# A nanobody against a nuclear transport factor 2 family protein

The starting design is a nanobody that sits against a nuclear transport factor 2 family protein from a Betaproteobacteria bacterium, mainly through CDR3.

Target sequence: MPHSLADKQAINDLVSRYNMAMDHAQANDWADTFTGDGELNIDGKTIAKGRAALVAMVENAAKGTYRGRHWVCNALIDGEGDTARLRMYVLSFNIVEGITPRVMGEYDDKLVRVNSEWKFKQRNITFVAGKSGIVR

Starting nanobody: EVQLVESGGGLVQPGGSLRLSCTTSTSTDTIYPAGWYRQAPGKQRELVASIYESGRTKYADSMKGRFTISRDNARNTVFLEMNNLTTEDTAVYYCNADVDVYFFFPYHYWGQGTQVTVSS

Backbone model:
């Protein structure tokens, strides 16, 4: 079955909840956007898998001085039924010293619908740019 | 695994000077922002100085004029210059920073510490 407009809206809402929870250090709300065995990967390396590791990731970041805001765009949603592939661009900002671009990345995600809710099974992140040599 | 590595501690006489360094264990990670803390025996860990990527600094009031924090962006290294040291400056000095892991996700780290001892 092709994804409905309601499915696409629910996937976009999932993305918003993910970013809002991450940016506000809401570790449990953030982990709830993943399946129980969900994983976050960066450049092919698994950074966190499972709820406890996902919660710990946000709790650790909250101990630091980094204060982020994530902007995402260019959502492409592929697949059908209870699975989806989501691709997006991400630009994160550090707001400790005003508005400073920090890193640009690309998402390539596996989503599943469980009990009428869409969740991340995997979020795969590719680093694009963000070191001091990037001027925008 | 990324680690913050402090160096430059040691024994110095009162009135002396030391320069502490803090860097990542890898050359590909970015330290941002960073700070120095210290903990004397029987006391709480306290802020000494902080530095942001812009070069802006913040000092604890008791450290003004004697201590200088700086950074070398090319070497991804943060320094603490300590002048006119007294026995009250004896402590373990810790580097603290957010470091981008895999160029993307900031993790908050503490170094292992470096001992500074000021005595005759």

Numbering is sequential along each chain. The binder's Phe104 lies against target strand residues including Ile42 and Ile125, while its Phe105 and Tyr107 meet the target's helices. Salt bridges join binder Asp100 to target Arg102, and binder Arg56, in CDR2, to target Glu97. All structures are computed, and every statement about binding is a prediction from the modeled interface, not a measurement.

Each step edits the parent, the best design so far.

## Step 1: Phe103Asn

Phe103Asn in CDR3 is predicted to stabilize the complex and is carried forward. Both side chains rest against target Phe127, so the ring appears dispensable. Elsewhere, binder Glu53 gains a backbone hydrogen bond to target Glu97, though the local contacts do not explain the gain.

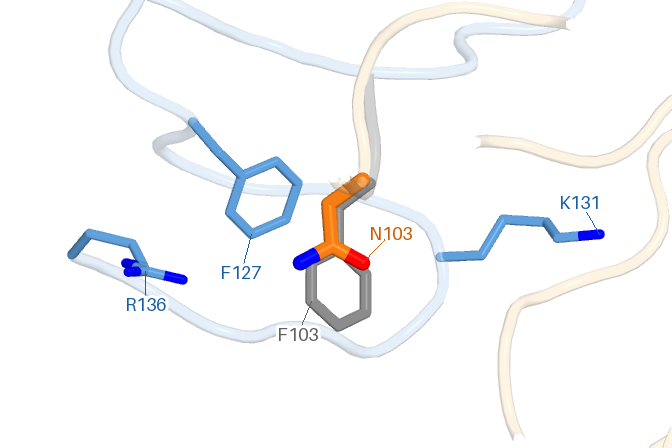
Phe103Asn, with the old side chain in gray, the new one in orange, and target Phe127, Lys131 and Arg136 in blue. Only one of the repeated predictions is pictured each time, with dashes for its possible hydrogen bonds; only those that persist from model to model count as bonds in the text.

## Step 2: Phe104Leu

For Phe104Leu in CDR3, the predicted effect is strongly negative. Phenylalanine contacts target Ile42, Val90, Val103 and Ile125 and makes a backbone hydrogen bond to Arg102. Leucine keeps only Ile42, suggesting that it fits this hydrophobic pocket poorly in this parent. Phe104 stays.

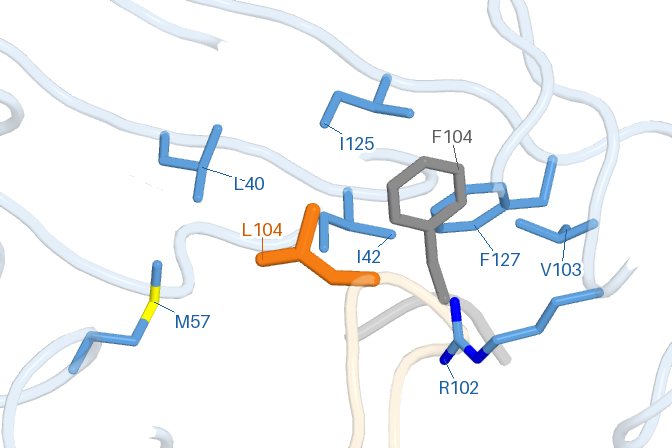
Phe104Leu among target residues including Ile42, Arg102, Val103 and Ile125.

## Step 3: Tyr52Arg

Tyr52Arg in CDR2 is predicted to destabilize the complex greatly and is dropped. Tyrosine lies against target Val96 and Glu97. Arginine might seem a natural partner for that glutamate, but it cannot be placed reliably, so no contact explains the loss.

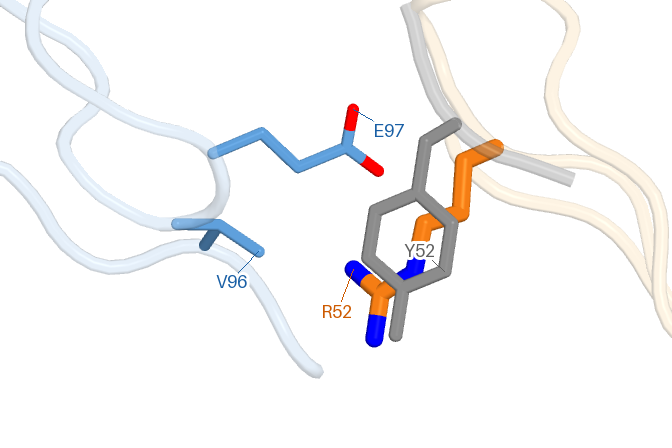
Tyr52Arg beside target Val96 and Glu97.

## Step 4: Thr30Tyr and Pro33Tyr

Together, Thr30Tyr and Pro33Tyr in CDR1 have a positive predicted effect, and both join the parent. Binder position 30 trades a backbone hydrogen bond to target Lys131 for packing against it. Position 33 keeps touching target Thr65 but loses its backbone hydrogen bond there and its contact with Val96.

The pose also shifts. Binder Tyr32 reaches target Tyr66 and Arg102, and binder Asn103 gains a backbone hydrogen bond to that arginine, while binder Tyr102 leaves target Ile42 and Lys45. The benefit may come from this reseating, and neither edit can be credited alone.

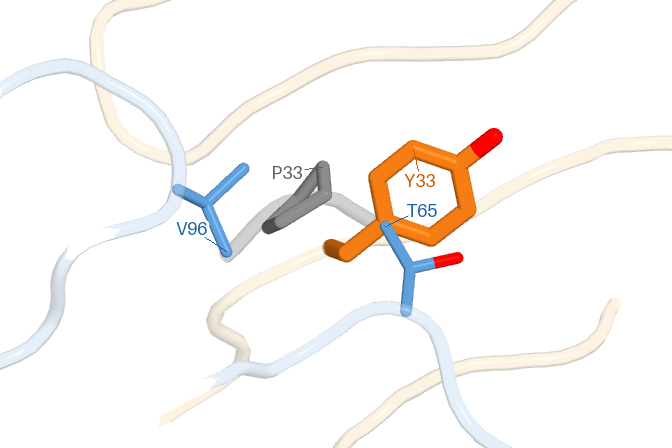
Pro33Tyr beside target Thr65 and Val96.

## Step 5: Phe105Leu

Phe105Leu in CDR3 is predicted to stabilize the complex and is kept. The ring touches target Met22, Ala61, Tyr66 and His70, whereas leucine touches only Ala61. However, binder Thr28 gains backbone hydrogen bonds to target Ser132 and Gly133. The smaller side chain may let the nanobody settle better elsewhere.

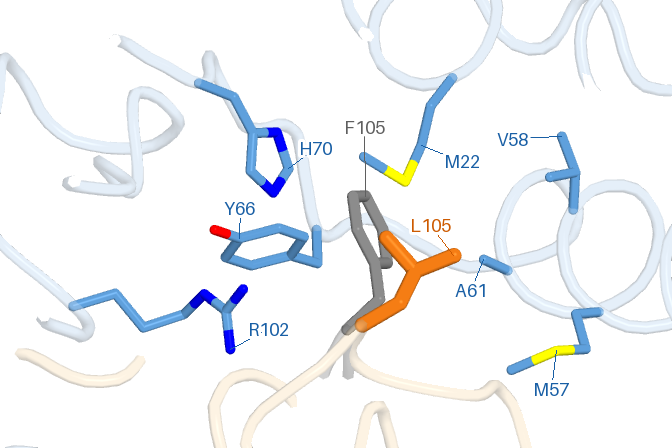
Phe105Leu among target residues including Met22, Ala61, Tyr66 and His70.

## Step 6: Phe104His

The predicted effect of Phe104His is negative, so the parent stands. Phenylalanine now sits among target Met22, Trp30, Leu40, Ile42, Met57, Ile125 and Phe127. Histidine preserves the backbone hydrogen bond to target Arg102 but loses Trp30, Met57 and Ile125. Its smaller, polar ring probably suits this nonpolar lining less well.

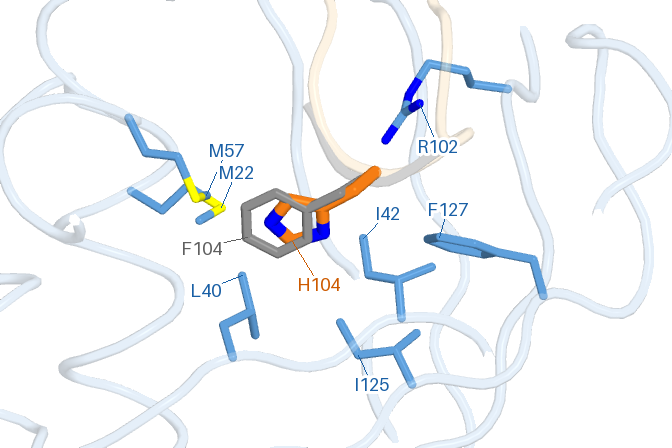
Phe104His with target residues including Met22, Leu40, Met57 and Ile125.

## Step 7: Tyr30Asn and Pro106Met

Combining Tyr30Asn in CDR1 with Pro106Met in CDR3 is predicted to destabilize the complex severely, and neither is kept. Asparagine gives up the packing against target Lys131 and finds no lasting partner. Methionine retains proline's contacts with target Tyr66 and Arg102, but binder Thr28 loses target Ser132 and Gly133. Weaker CDR1 contact, the loss of proline's backbone rigidity, or both could be responsible.

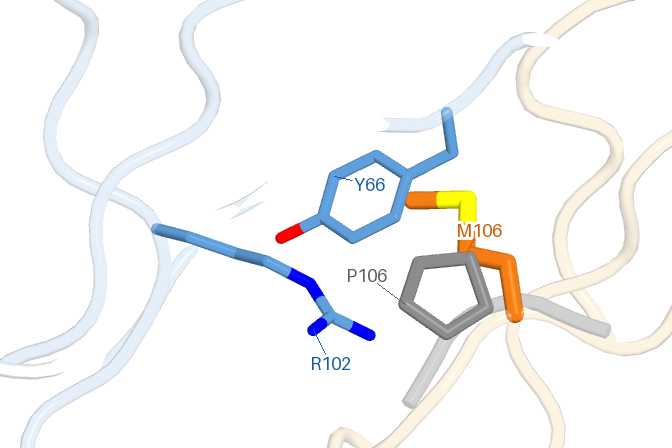
Pro106Met beside target Tyr66 and Arg102.

## Step 8: Ser54Tyr and Tyr107His

Ser54Tyr in CDR2 and Tyr107His in CDR3 have a roughly neutral predicted effect, leaving the parent unchanged. Serine's hydrogen bonds to target Glu97 give way to glancing contacts. At binder position 107, packing against target Met57 and Asn60 dwindles to a light touch on Asn60. Binder Tyr33 may compensate, gaining a hydrogen bond to target Asn94 and contacts with Tyr66 and Val96.

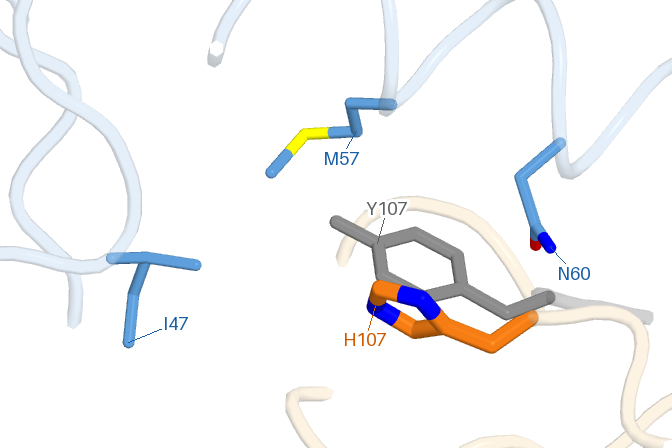
Tyr107His near target Ile47, Met57 and Asn60.

## Step 9: Tyr52Leu

Tyr52Leu is predicted neither to stabilize nor to destabilize the complex appreciably, and is not kept. Leucine holds target Glu97 but loses Val96, which binder Tyr33 picks up along with target Tyr66 and Asn94. An aromatic ring therefore seems optional here.

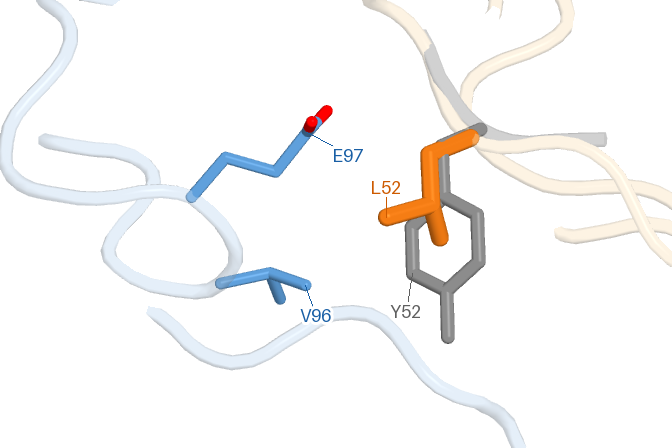
Tyr52Leu beside target Val96 and Glu97.

## Step 10: Asp100Lys

Asp100Lys in CDR3 has a large negative predicted effect and is discarded. Aspartate forms a salt bridge with target Arg102, while lysine has no dependable modeled position. A likely cause is that the charge reversal replaces attraction with repulsion.

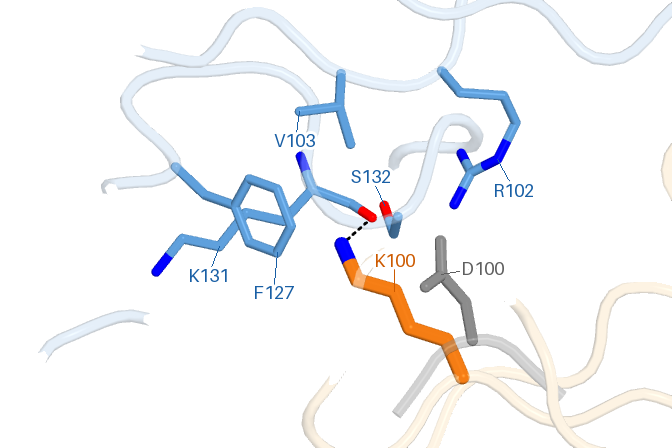
Asp100Lys with target residues including Arg102, Phe127 and Lys131.

## Step 11: Ser54His

With Ser54His, the predicted effect is about neutral, and serine stays. Histidine only grazes target Glu97, where serine forms hydrogen bonds, and binder Thr28 loses its backbone bond to target Ser132. These bonds apparently add little net stability, perhaps because water can replace them.

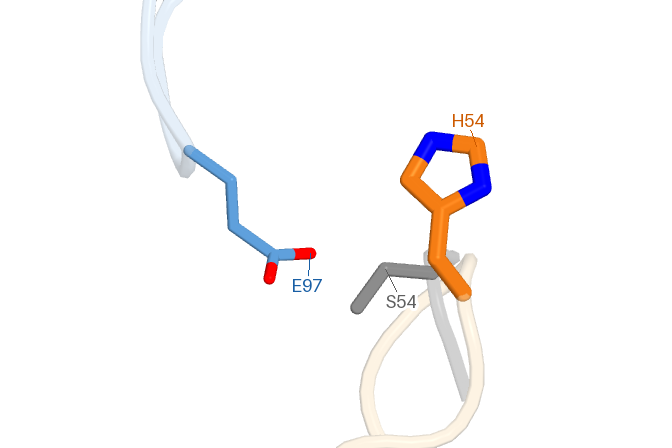
Ser54His beside target Glu97.

## Step 12: Phe104Val

Phe104Val leaves predicted stability about the same and is not adopted. Valine retains target Met22, Leu40 and Met57 and the backbone hydrogen bond to Arg102, but loses the rest of the pocket. New contacts, from binder Tyr102 to target Asp43 and binder Tyr32 to target Asn94, may offset this.

Size alone cannot explain this position, since the larger leucine fares far worse. Leucine also loses the backbone bond, which may matter, though it is tested in an earlier parent.

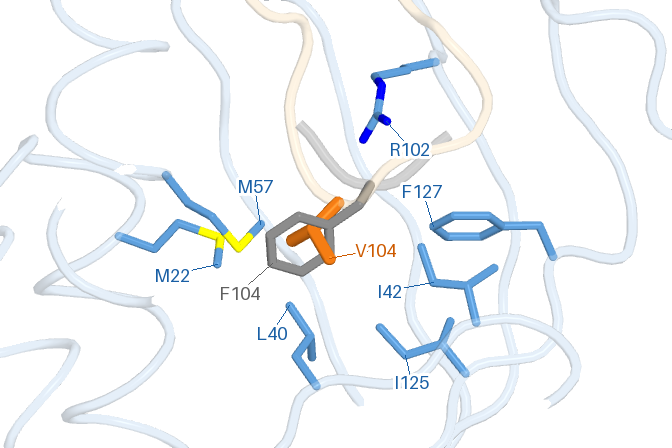
Phe104Val with target residues including Met22, Leu40, Met57 and Arg102.

## Step 13: Tyr107Leu

Tyr107Leu is predicted to stabilize the complex and enters the parent. Packing moves from target Met57 and Asn60 to Asn60 and Ala61, while binder Val101 loses a backbone hydrogen bond to target Ser132. A compact aliphatic side chain may fit this helical surface better than a phenol ring.

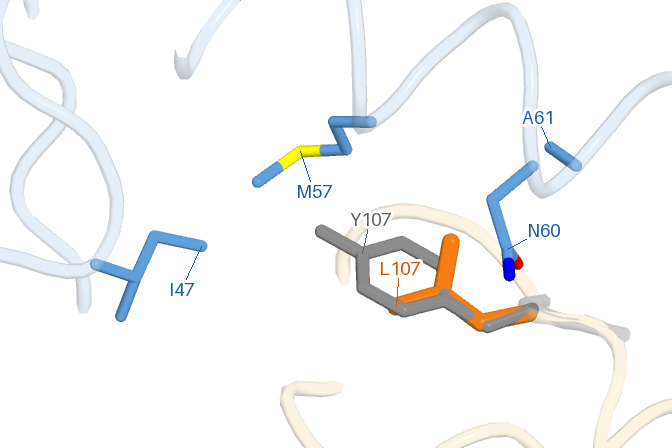
Tyr107Leu near target Ile47, Met57, Asn60 and Ala61.

## Step 14: Ser54His

In the parent carrying Leu107, Ser54His again has a neutral predicted effect and is set aside. Hydrogen bonds to target Glu97 once more become a faint contact, supporting the view that they are dispensable.

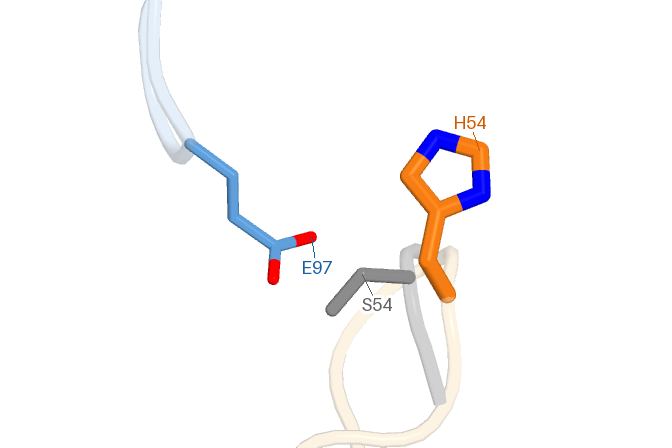
Ser54His next to target Glu97.

## Step 15: Tyr52Phe and Leu105Gly

The pair Tyr52Phe and Leu105Gly is predicted to destabilize the complex, and both are dropped. Phenylalanine preserves the contacts with target Val96 and Glu97. Glycine loses target Ala61 and merely brushes Arg102, while binder Phe104 loses target Phe127 and binder Leu107 loses target Asn60. This points toward glycine loosening CDR3, although neither edit is tested alone.

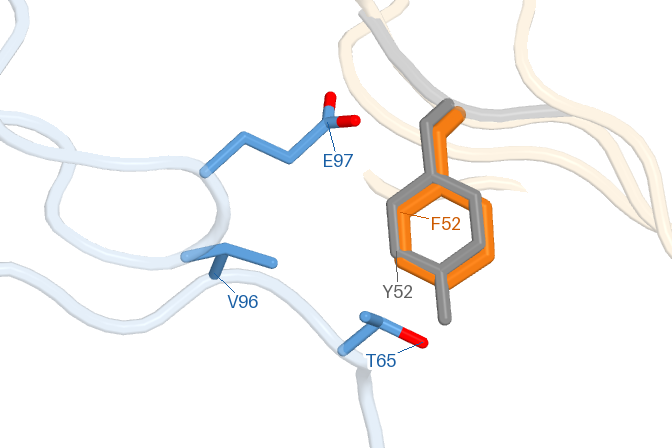
Tyr52Phe near target Thr65, Val96 and Glu97.

## Step 16: Ser54Arg

The predicted effect of Ser54Arg is negligible, so serine remains. Arginine lies against target Glu97 and hydrogen-bonds to its backbone. It forms no salt bridge, which may be why the complementary charge brings no advantage.

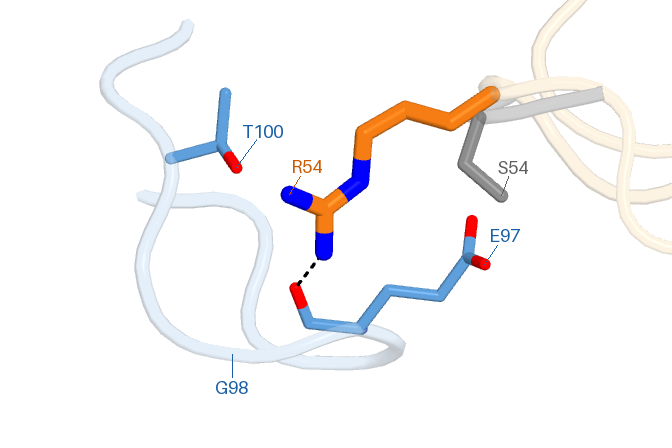
Ser54Arg near target Glu97, Gly98 and Thr100.

## Step 17: Thr28Ser

Thr28Ser in CDR1 makes essentially no difference to predicted stability and is not retained. In this parent, threonine only skims target Ser132, and serine skims Ser132 and Gly133. The methyl group seems unimportant at such a loose contact.

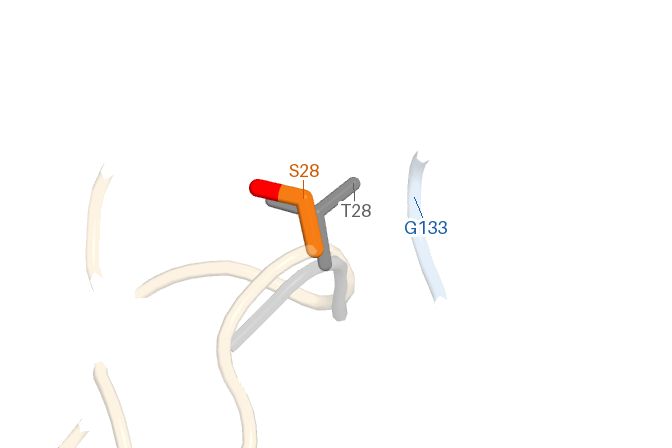
Thr28Ser beside target Gly133.

## The resulting design

The best design comes from step 13 and carries Thr30Tyr, Pro33Tyr, Phe103Asn, Phe105Leu and Tyr107Leu. Together, these edits are predicted to stabilize the complex greatly relative to the start.

Final nanobody: EVQLVESGGGLVQPGGSLRLSCTTSTSTDYIYYAGWYRQAPGKQRELVASIYESGRTKYADSMKGRFTISRDNARNTVFLEMNNLTTEDTAVYYCNADVDVYNFLPLHYWGQGTQVTVSS

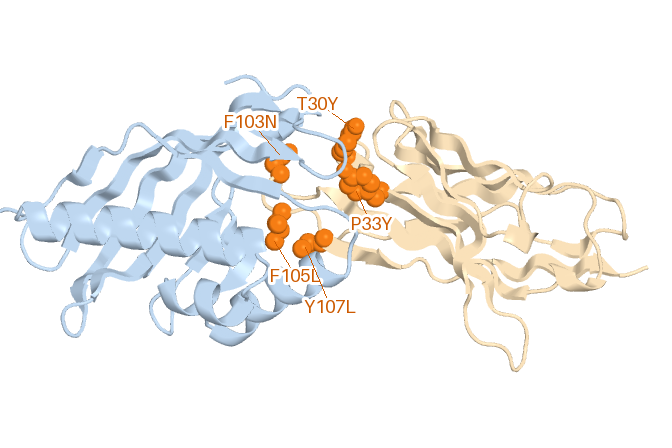
The whole final complex, with the target in pale blue, the binder in pale orange and side chains that differ from the start as orange spheres.

## What this target wants from a binder

The predictions favor a CDR3 that combines hydrophobic packing with polar contacts to target Arg102. Binder Asp100 supplies the opposite charge, and Asn103 and Phe104 make backbone hydrogen bonds to the same arginine. Phenylalanine at binder position 104 fills the nonpolar pocket, with valine about as good in the one parent tested. Against the target helix bearing Asn60 and Ala61, leucines at binder positions 105 and 107 are favored over the original aromatics.

In CDR1, the predictions favor Tyr30 and Tyr33 as a pair, against target Lys131 and Thr65. CDR2 is more permissive around target Glu97: binder position 52 accepts tyrosine or leucine, and position 54 accepts serine, histidine or arginine.

The predictions argue against lysine at binder position 100, arginine at 52, and leucine or histidine at 104. They also disfavor Tyr30Asn with Pro106Met, and Tyr52Phe with Leu105Gly, so keeping the binder's Tyr30, Leu105 and Pro106 is the cautious choice.